Shaping an antibody interface on a bacterial isomerase

The target is 5-carboxymethyl-2-hydroxymuconate isomerase from Gammaproteobacteria: MPHCIIEYSEGLEASTAPADLINAVFQGALSSGLFTEPDIKTRALCYKHYQTGSKQQEFVHVTLKILSGRTIEQRSDLSEAVLKGLQVIELSDVSLTVEVCNMEKYSYAKAVQ

The starting binder is an antibody Fv, made of VH and VL: VH: QVQLVQSGAEVKKPGSSVKVSCKASGGSVYHFPTSWVRQAPGQGLEWMGWIFPGLSATNYAQKFQGRVIITADESSNTAYMELNSLKSEDTAVYYCAKKPQATSEYDPNPGYFALGIWGQGTMVTVSS VL: DIVLTQTPLSLPVSLGDQASISCRSSQSLLRSNGNTYLHWYLQKPGQSPKLLIYKVSNRASGVPDRFSGSGSGTDFTLKISRVEAEDLGVYFCSQESFLSDVTFGAGTKLELK

A model of the two together, with the target as the first chain:
Amino acid sequence: MPHCIIEYSEGLEASTAPADLINAVFQGALSSGLFTEPDIKTRALCYKHYQTGSKQQEFVHVTLKILSGRTIEQRSDLSEAVLKGLQVIELSDVSLTVEVCNMEKYSYAKAVQ
Amino acid sequence: QVQLVQSGAEVKKPGSSVKVSCKASGGSVYHFPTSWVRQAPGQGLEWMGWIFPGLSATNYAQKFQGRVIITADESSNTAYMELNSLKSEDTAVYYCAKKPQATSEYDPNPGYFALGIWGQGTMVTVSS
Amino acid sequence: DIVLTQTPLSLPVSLGDQASISCRSSQSLLRSNGNTYLHWYLQKPGQSPKLLIYKVSNRASGVPDRFSGSGSGTDFTLKISRVEAEDLGVYFCSQESFLSDVTFGAGTKLELK
């Protein structure tokens, strides 16, 4: 089950709704072809206090926590899809980064109630 | 798997327009890009553009800018390609195509990053 | 802006021959993530194209192992180790990453001599 965690700098809210970041990451992850729609859980956390070098650049960083078993090529395809999805928003002067982290399949528990 | 079924063949006069449909089953037109590719008789494949409705995004090949309109209807799960100001050179088979997608949470879908699913093609003939 | 040049444009063969088809890109297809999004399709007469090879060397589902892809940067090759009648048709190379422009080569017709 992919958990898509968006961390972004507050300055982006002047030009971008957080819901647009969430949608871009969700659609990017879904369009990778690795997951079904109900499995994807996307959320965002705003950072009020940050420093990105000497010239305070805005940022979006996405961590994709996925079950183990995908190849490095599949994981790099996933990060490309999510990055390209974010780029559709046409953010300017922003650092966009995406990483994929394995969750151990046999230590992951899920229930739907 | 996703299947793509296209509308039937059309015969058109120069200067008119054509709108080809591409209905998806077993997958979503809203959550995945749909590409349009054409092939003139005896010629190669020519990409026309794609639409990604979930991102409200379209991308058209430069050759077709201003003449092509690609749209999608989520309720009917159908993508459309409209080509205006038709010329005899537009006589071609028009295809829609998509990437494969997963069918379950644990399905290790191959994750093809290429157009692995193609419609049957729609012949459009432009003649006077 | 990427141009794919296939050679030869026509490749006459006898059944059982080895066949080799070249695709050359006007610029490197190597992405910063280390992936190369160069694909191969076969179109049999009267049929839609079918994906054979994706990302240089990965066979699509159901594609026989007599098909292999190789190459890097700007130069790519599709090989058929032993041509069968069902392999006849037109072969296209293509470049496409996620949400990119799509480019096709002009095609190589594999036909009986």

Numbering runs sequentially along each chain, not by an antibody scheme. Binder residues are marked VH or VL, and all others belong to the target. The site spans a helix bearing Gln27, Leu30 and Ser31, the loop from Gly33 to Thr36, and a second helix bearing Asp77, Glu80 and Lys84. VH mainly faces the first helix and the loop, while VL faces the second helix.

Every structure and outcome here is computed by a model, and none is measured in a laboratory. Each variant is compared with the parent, the best design up to that point.

What happens on changing VL phenylalanine 98 to isoleucine? The ring lies against Ser31, Ala81 and Lys84.

Result: Predicted binding is unchanged, and the parent stays. Isoleucine gives up Ser31, keeps Ala81 and Lys84, and adds Asp77 and Glu80. A branched aliphatic side chain seems to serve as well as a ring here.

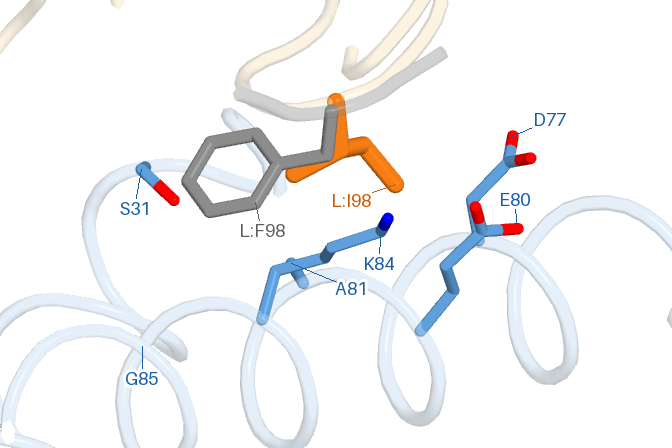
VL phenylalanine 98 to isoleucine near Ser31, Ala81 and Lys84, with the old side chain gray, the new one orange and target residues blue. In every panel, a dashed line is a polar contact in that particular model; the discussion ignores those that don't recur across predictions.

What about VL arginine 31 to leucine with VL tyrosine 37 to tryptophan? The arginine forms a salt bridge with Glu80, though it lies near the positive Lys84, and the tyrosine hydrogen bonds to Asp77.

Result: The variant is a poorer predicted binder and is dropped. Leucine only grazes Glu80, tryptophan bonds to Glu80 instead of Asp77, and VL Asn35 loses its bond to Ser76. This acidic patch probably prefers its original polar partners, though the two mutations cannot be judged separately.

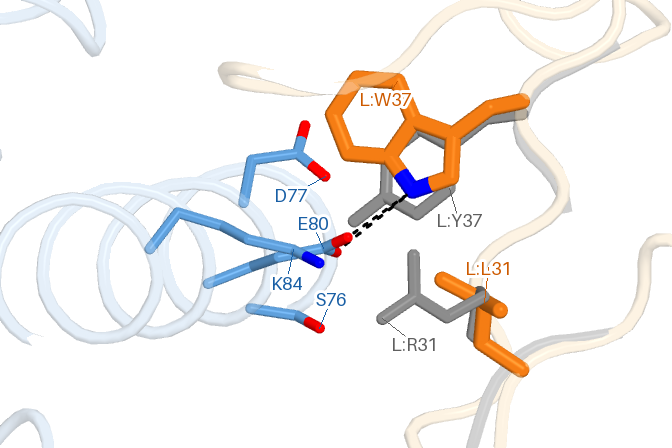
VL arginine 31 to leucine and VL tyrosine 37 to tryptophan beside Asp77, Glu80 and Lys84.

How does the design respond to VH glycine 54 to proline, VH tyrosine 106 to arginine, VH aspartate 107 to leucine and VL leucine 99 to phenylalanine? The glycine backbone bonds to Asn23, the tyrosine rests on Leu67, the aspartate brushes Leu34 and Arg70, and the leucine meets Lys84.

Result: Predicted affinity holds about level, so the parent remains. VL Phe99 spreads across Ser31, Lys84, Gly85 and Val88, and VH Pro54 keeps the Asn23 bond. However, VH Arg106 sits near the like-charged Lys105, and VH His31 loses its bond to Gln27. Gains and losses may cancel.

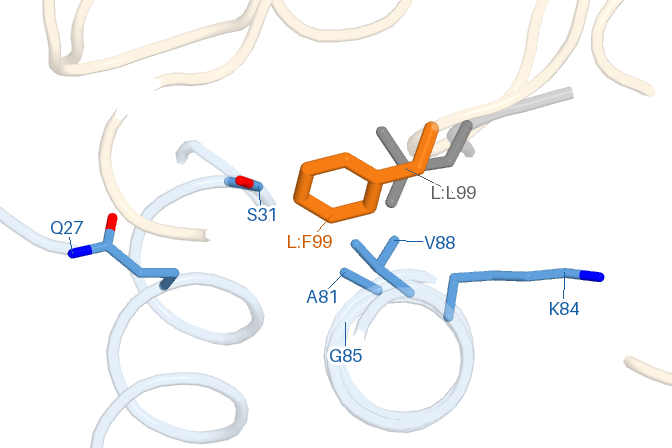
VL leucine 99 to phenylalanine among Ser31, Lys84, Gly85 and Val88.

What does VL leucine 99 to valine do by itself? The leucine's contact is with Lys84.

Result: Predicted binding is reduced, and the leucine is kept. Valine still touches Lys84, but VH Phe32 and VH Lys99 both lose contact with Ser31. The shorter side chain may support the neighboring interface less well.

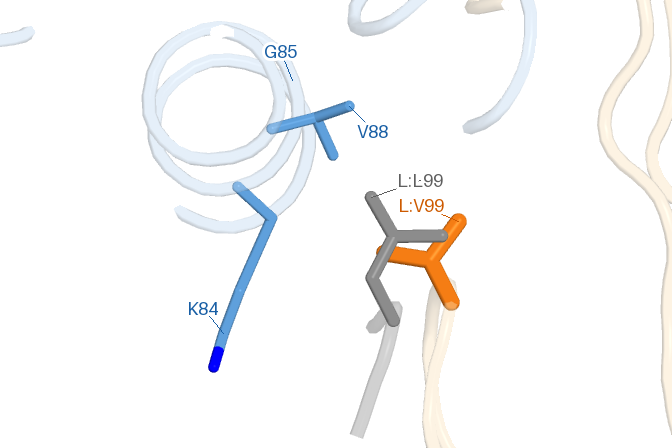
VL leucine 99 to valine near Lys84, Gly85 and Val88.

What follows from VH glutamate 105 to arginine with VH aspartate 107 to glutamate? VH Glu105 forms a salt bridge with Lys110 but also lies against the negative Asp39, while VH Asp107 is at the fringe of the site.

Result: The prediction shows no real change, and neither mutation is kept. Arginine pairs with Asp39 but now has Lys110 as a like-charged neighbor, and VH Glu107 finds no lasting partner. Reversing the charge apparently swaps one attraction and repulsion for another.

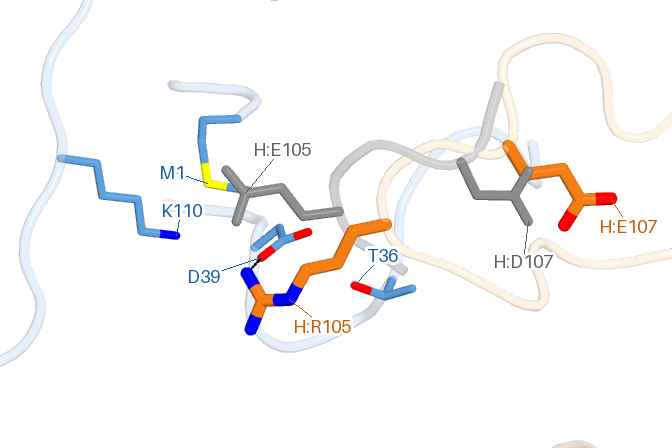
VH glutamate 105 to arginine and VH aspartate 107 to glutamate, with Met1, Thr36, Asp39 and Lys110.

And if VH glycine 54 to proline is paired with VH aspartate 107 to glutamate? The glycine bonds to Asn23 through its backbone, and the aspartate lightly touches Leu34 and Arg70.

Result: This variant comes out behind in the prediction and is set aside. Proline keeps the Asn23 bond and adds contact with Gln27, but VH His31 again loses its Gln27 bond, and bonds to Ser31 and from VL Asn35 to Ser76 also go. Both mutations have appeared in neutral variants, so any cost seems to depend on context.

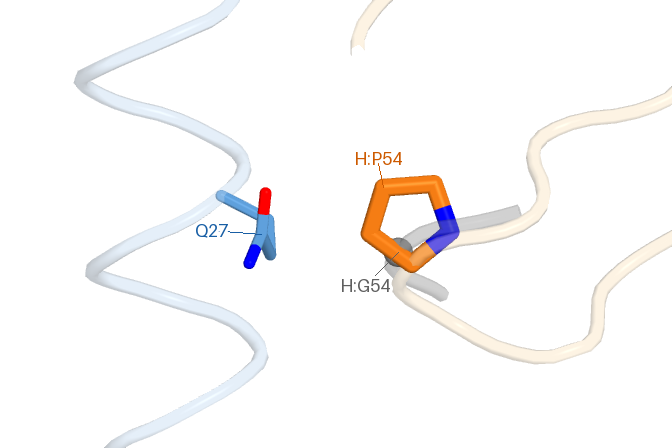
VH glycine 54 to proline next to Gln27.

What comes of VH histidine 31 to asparagine with VH phenylalanine 52 to asparagine? The histidine bonds to Gln27 and touches Leu30, and the ring covers Gln27 and Ser31.

Result: Predicted affinity rises, and this becomes the parent. VH Asn31 keeps Leu30, while VH Asn52 hardly reaches Gln27. The notable gain is elsewhere: VH Gln101 now bonds to the backbone of Leu30 and Phe35 and rests on Gly33. Smaller side chains may let CDR-H3 settle against the target loop, though neither mutation alone can be credited.

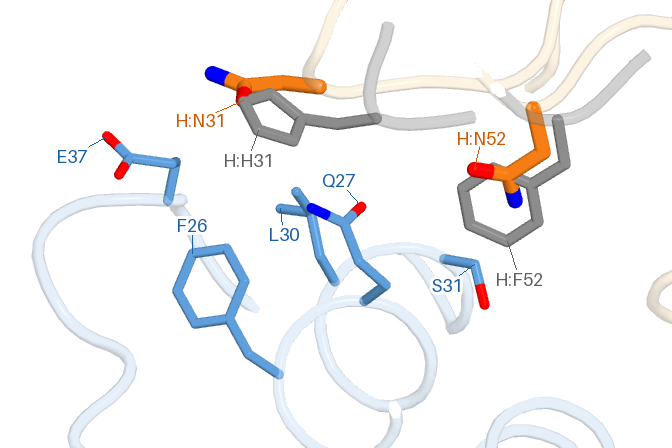
VH histidine 31 to asparagine and VH phenylalanine 52 to asparagine near Gln27, Leu30, Ser31 and Glu37.

What is the effect of VH proline 33 to valine? This CDR-H1 proline has no consistent contact with the target.

Result: The variant is a better predicted binder and takes over as parent. Valine makes no consistent contact either, but VH Glu105 gains a backbone bond to Arg70 and contact with Lys110 while leaving Leu67. The effect is presumably indirect, perhaps through how the binder's loops sit together.

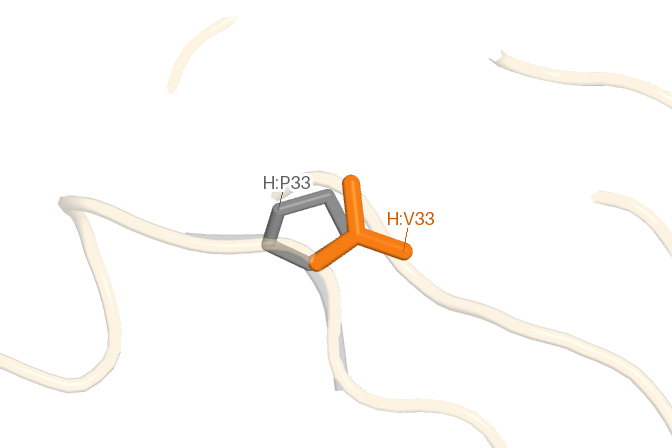
VH proline 33 to valine, with no target residue near enough to be drawn.

How does VH asparagine 31 to histidine fare alongside VH glycine 116 to aspartate? In this parent the asparagine touches Leu30 and Glu37, and the glycine has no regular target partner.

Result: Predicted affinity falls sharply, and the parent stands. Histidine touches the same residues and aspartate stays off the target, while VH Gln101 leaves Gly33 and VL Asn33 loses a bond to the Ser76 backbone. These shifts hardly explain so large a drop. A charge replacing glycine at the base of CDR-H3 might disturb that loop.

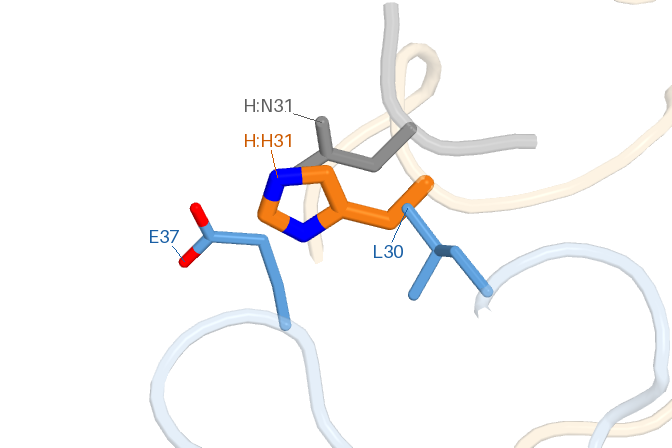
VH asparagine 31 to histidine beside Leu30 and Glu37.

What about VH serine 104 to arginine with VL asparagine 58 to leucine? The serine just reaches Thr36, and the asparagine just reaches Glu73.

Result: Predicted binding stays much the same, so neither is adopted. Arginine also only skims Thr36, leucine makes no lasting contact, and VL Lys55 loses its salt bridge with Glu73. Both positions appear peripheral.

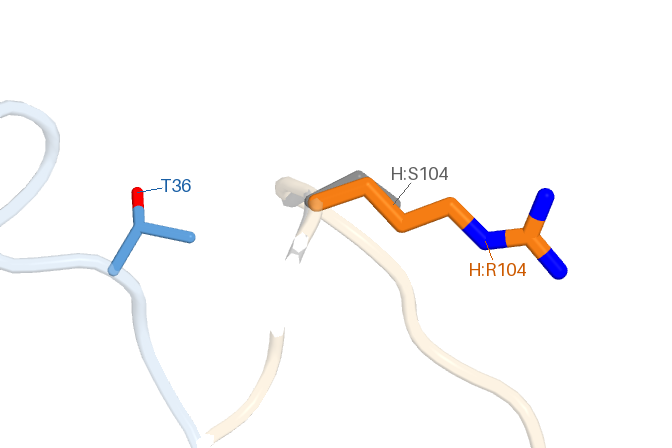
VH serine 104 to arginine near Thr36.

What happens with VH asparagine 31 to valine, VH glutamine 101 to phenylalanine, VH alanine 102 to leucine and VH glutamate 105 to tryptophan? The asparagine touches Leu30 and Glu37. The glutamine bonds to the backbone of Leu30 and Phe35, the alanine pairs backbone to backbone with Gly33, and the glutamate engages Met1, Arg70 and Lys110.

Result: The variant comes out far behind in the prediction and is discarded. The model cannot place the binder reliably, so no new contacts can be read. Hydrophobic bulk probably suits this close, hydrogen-bonded fit poorly, but no single mutation can be blamed.

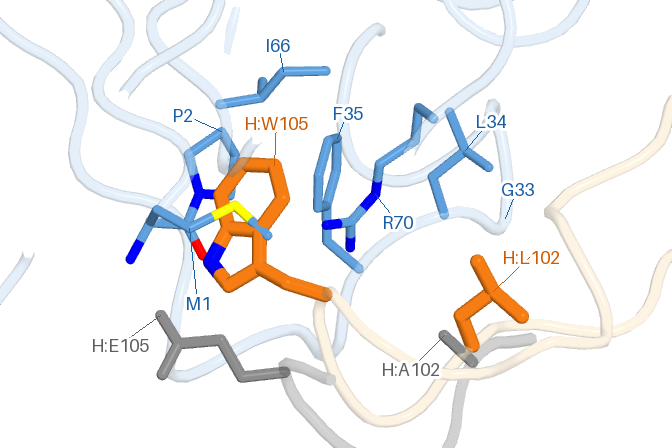
VH glutamate 105 to tryptophan and VH alanine 102 to leucine, overlaid on the parent's pose near Met1, Gly33, Phe35 and Arg70.

Where do VH tyrosine 30 to phenylalanine, VH asparagine 31 to proline, VH asparagine 52 to tyrosine and VL leucine 99 to isoleucine lead? VH Tyr30 and VH Asn52 graze Gln27, VH Asn31 touches Leu30 and Glu37, and VL Leu99 meets Lys84.

Result: Predicted binding is greatly reduced, and the parent is retained. VH Tyr52 bonds to Gln27 and VL Ile99 adds Val88, while VH Pro31 keeps only Leu30 and VL Asn35 loses its Ser76 bond. The contacts do not account for the size of the loss, though proline may strain CDR-H1.

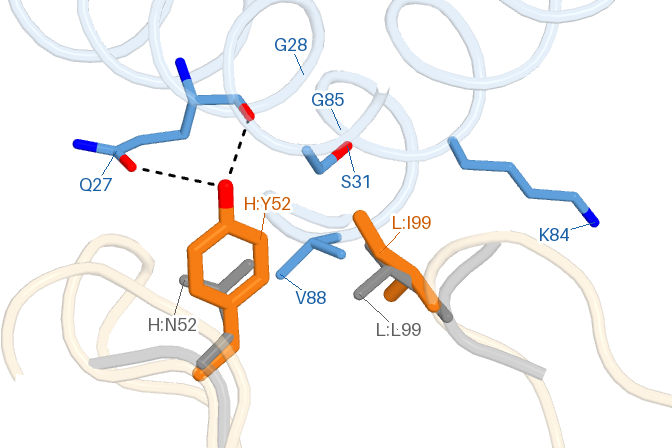
VL leucine 99 to isoleucine and VH asparagine 52 to tyrosine, with Gln27, Ser31, Lys84 and Val88.

What of VH asparagine 52 to phenylalanine, VH threonine 103 to glutamate, VH tyrosine 106 to aspartate and VL phenylalanine 98 to isoleucine? The asparagine brushes Gln27, the threonine brushes Thr36, and the tyrosine lies on Leu67 and Lys105. The VL ring touches Ser31, Ser32, Asp77, Ala81 and Lys84.

Result: Predicted binding is improved, making this the new parent. VH Phe52 again covers Gln27 and Ser31, VH Asn31 gains a bond to Gln27, and VL Ile98 sits on Glu80, Ala81 and Lys84. VH Glu103 barely meets Thr36, and VH Asp106 only grazes Lys105, though its charge may suit that neighbor. Credit belongs to the set, which suggests that asparagine at VH 52 was not essential to the earlier gain.

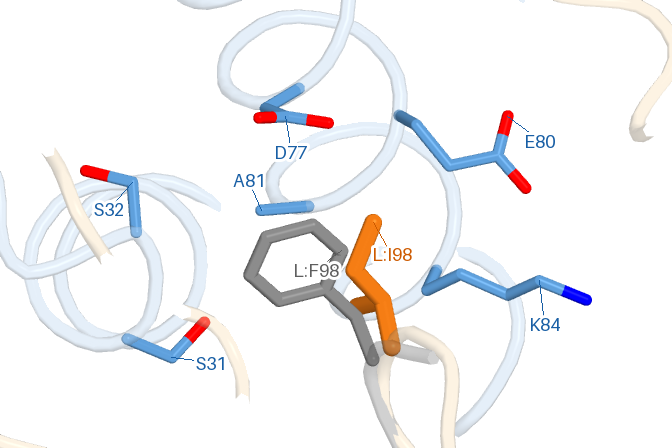
VL phenylalanine 98 to isoleucine among Ser31, Glu80, Ala81 and Lys84.

How does the design take VH asparagine 31 to histidine, VH phenylalanine 52 to leucine, VH alanine 102 to proline and VH phenylalanine 113 to tyrosine? VH Asn31 engages Gln27 and Leu30, VH Phe52 covers Gln27 and Ser31, VH Ala102 bonds to Gly33, and VH Phe113 rests on Asp77.

Result: This is a much poorer predicted binder and is not kept. Proline, which has no backbone NH, touches the loop without bonding to Gly33, and VH Gln101 loses its hold there too. Histidine keeps the Gln27 bond, but leucine scarcely reaches the helix and tyrosine leaves Asp77. The broken backbone bonds are a plausible main cause.

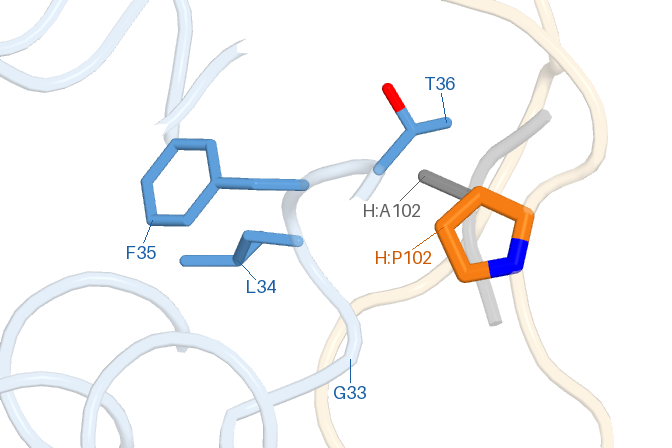
VH alanine 102 to proline against Gly33, Leu34, Phe35 and Thr36.

What results from VH leucine 55 to proline, VH glutamine 101 to alanine, VH phenylalanine 113 to tyrosine and VL isoleucine 98 to leucine? The leucine nestles among Ala24, Gln27 and Val88, and the glutamine bonds to the Leu30 and Phe35 backbone. The ring meets Asp77, and the isoleucine meets Glu80, Ala81 and Lys84.

Result: Predicted affinity falls steeply, and the parent stays. No dependable pose emerges. Alanine cannot make glutamine's side-chain bonds and proline may fill the leucine's niche poorly, but these explanations remain untested separately.

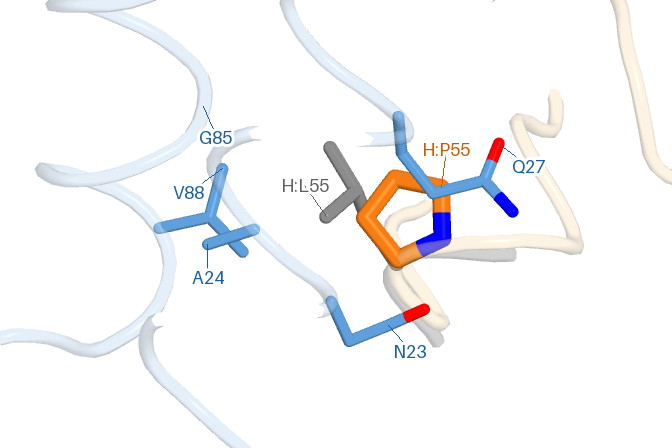
VH leucine 55 to proline, overlaid on the parent's pose near Asn23, Ala24, Gln27 and Val88.

The best design overall carries VH histidine 31 to asparagine, VH proline 33 to valine, VH threonine 103 to glutamate, VH tyrosine 106 to aspartate and VL phenylalanine 98 to isoleucine, with VH Phe52 restored. It is a far better predicted binder than the start, and its interface is modelled with confidence.

Its sequence is: VH: QVQLVQSGAEVKKPGSSVKVSCKASGGSVYNFVTSWVRQAPGQGLEWMGWIFPGLSATNYAQKFQGRVIITADESSNTAYMELNSLKSEDTAVYYCAKKPQAESEDDPNPGYFALGIWGQGTMVTVSS VL: DIVLTQTPLSLPVSLGDQASISCRSSQSLLRSNGNTYLHWYLQKPGQSPKLLIYKVSNRASGVPDRFSGSGSGTDFTLKISRVEAEDLGVYFCSQESILSDVTFGAGTKLELK

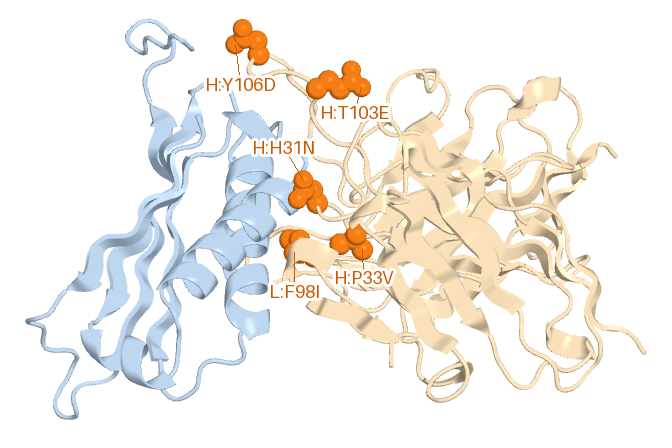
The whole final complex, with the target pale blue, the binder pale orange and side chains that differ from the start shown as orange spheres.

What, then, does this target want? Along the backbone from Leu30 to Phe35, the predictions favor close hydrogen bonding from VH Gln101 and the small VH Ala102. On the first helix they favor a compact amide at VH 31, a ring at VH 52, glycine at VH 54 and leucine at VH 55, with valine behind the interface at VH 33. VH Glu105 pairs with Lys110, although a variant reversing that charge is predicted to do about as well.

On the second helix, the predictions favor positive or hydrogen-bonding partners for Glu73, Ser76, Asp77 and Glu80, supplied by VL Arg31, VL Asn33, VL Asn35, VL Tyr37 and VL Lys55. Hydrophobic side chains complete the fit, with VH Phe113 on Asp77 and VL Ile98 and VL Leu99 around Ala81 and Lys84.

The predictions disfavor shortening VL Leu99 to valine. With less certainty, because these mutations come in groups, they also disfavor replacing VH Gln101, bulk or proline at VH 102, proline at VH 31 or VH 55, a return to histidine at VH 31, aspartate at VH 116, and greasier side chains facing Asp77 and Glu80 at VL 31 and VL 37.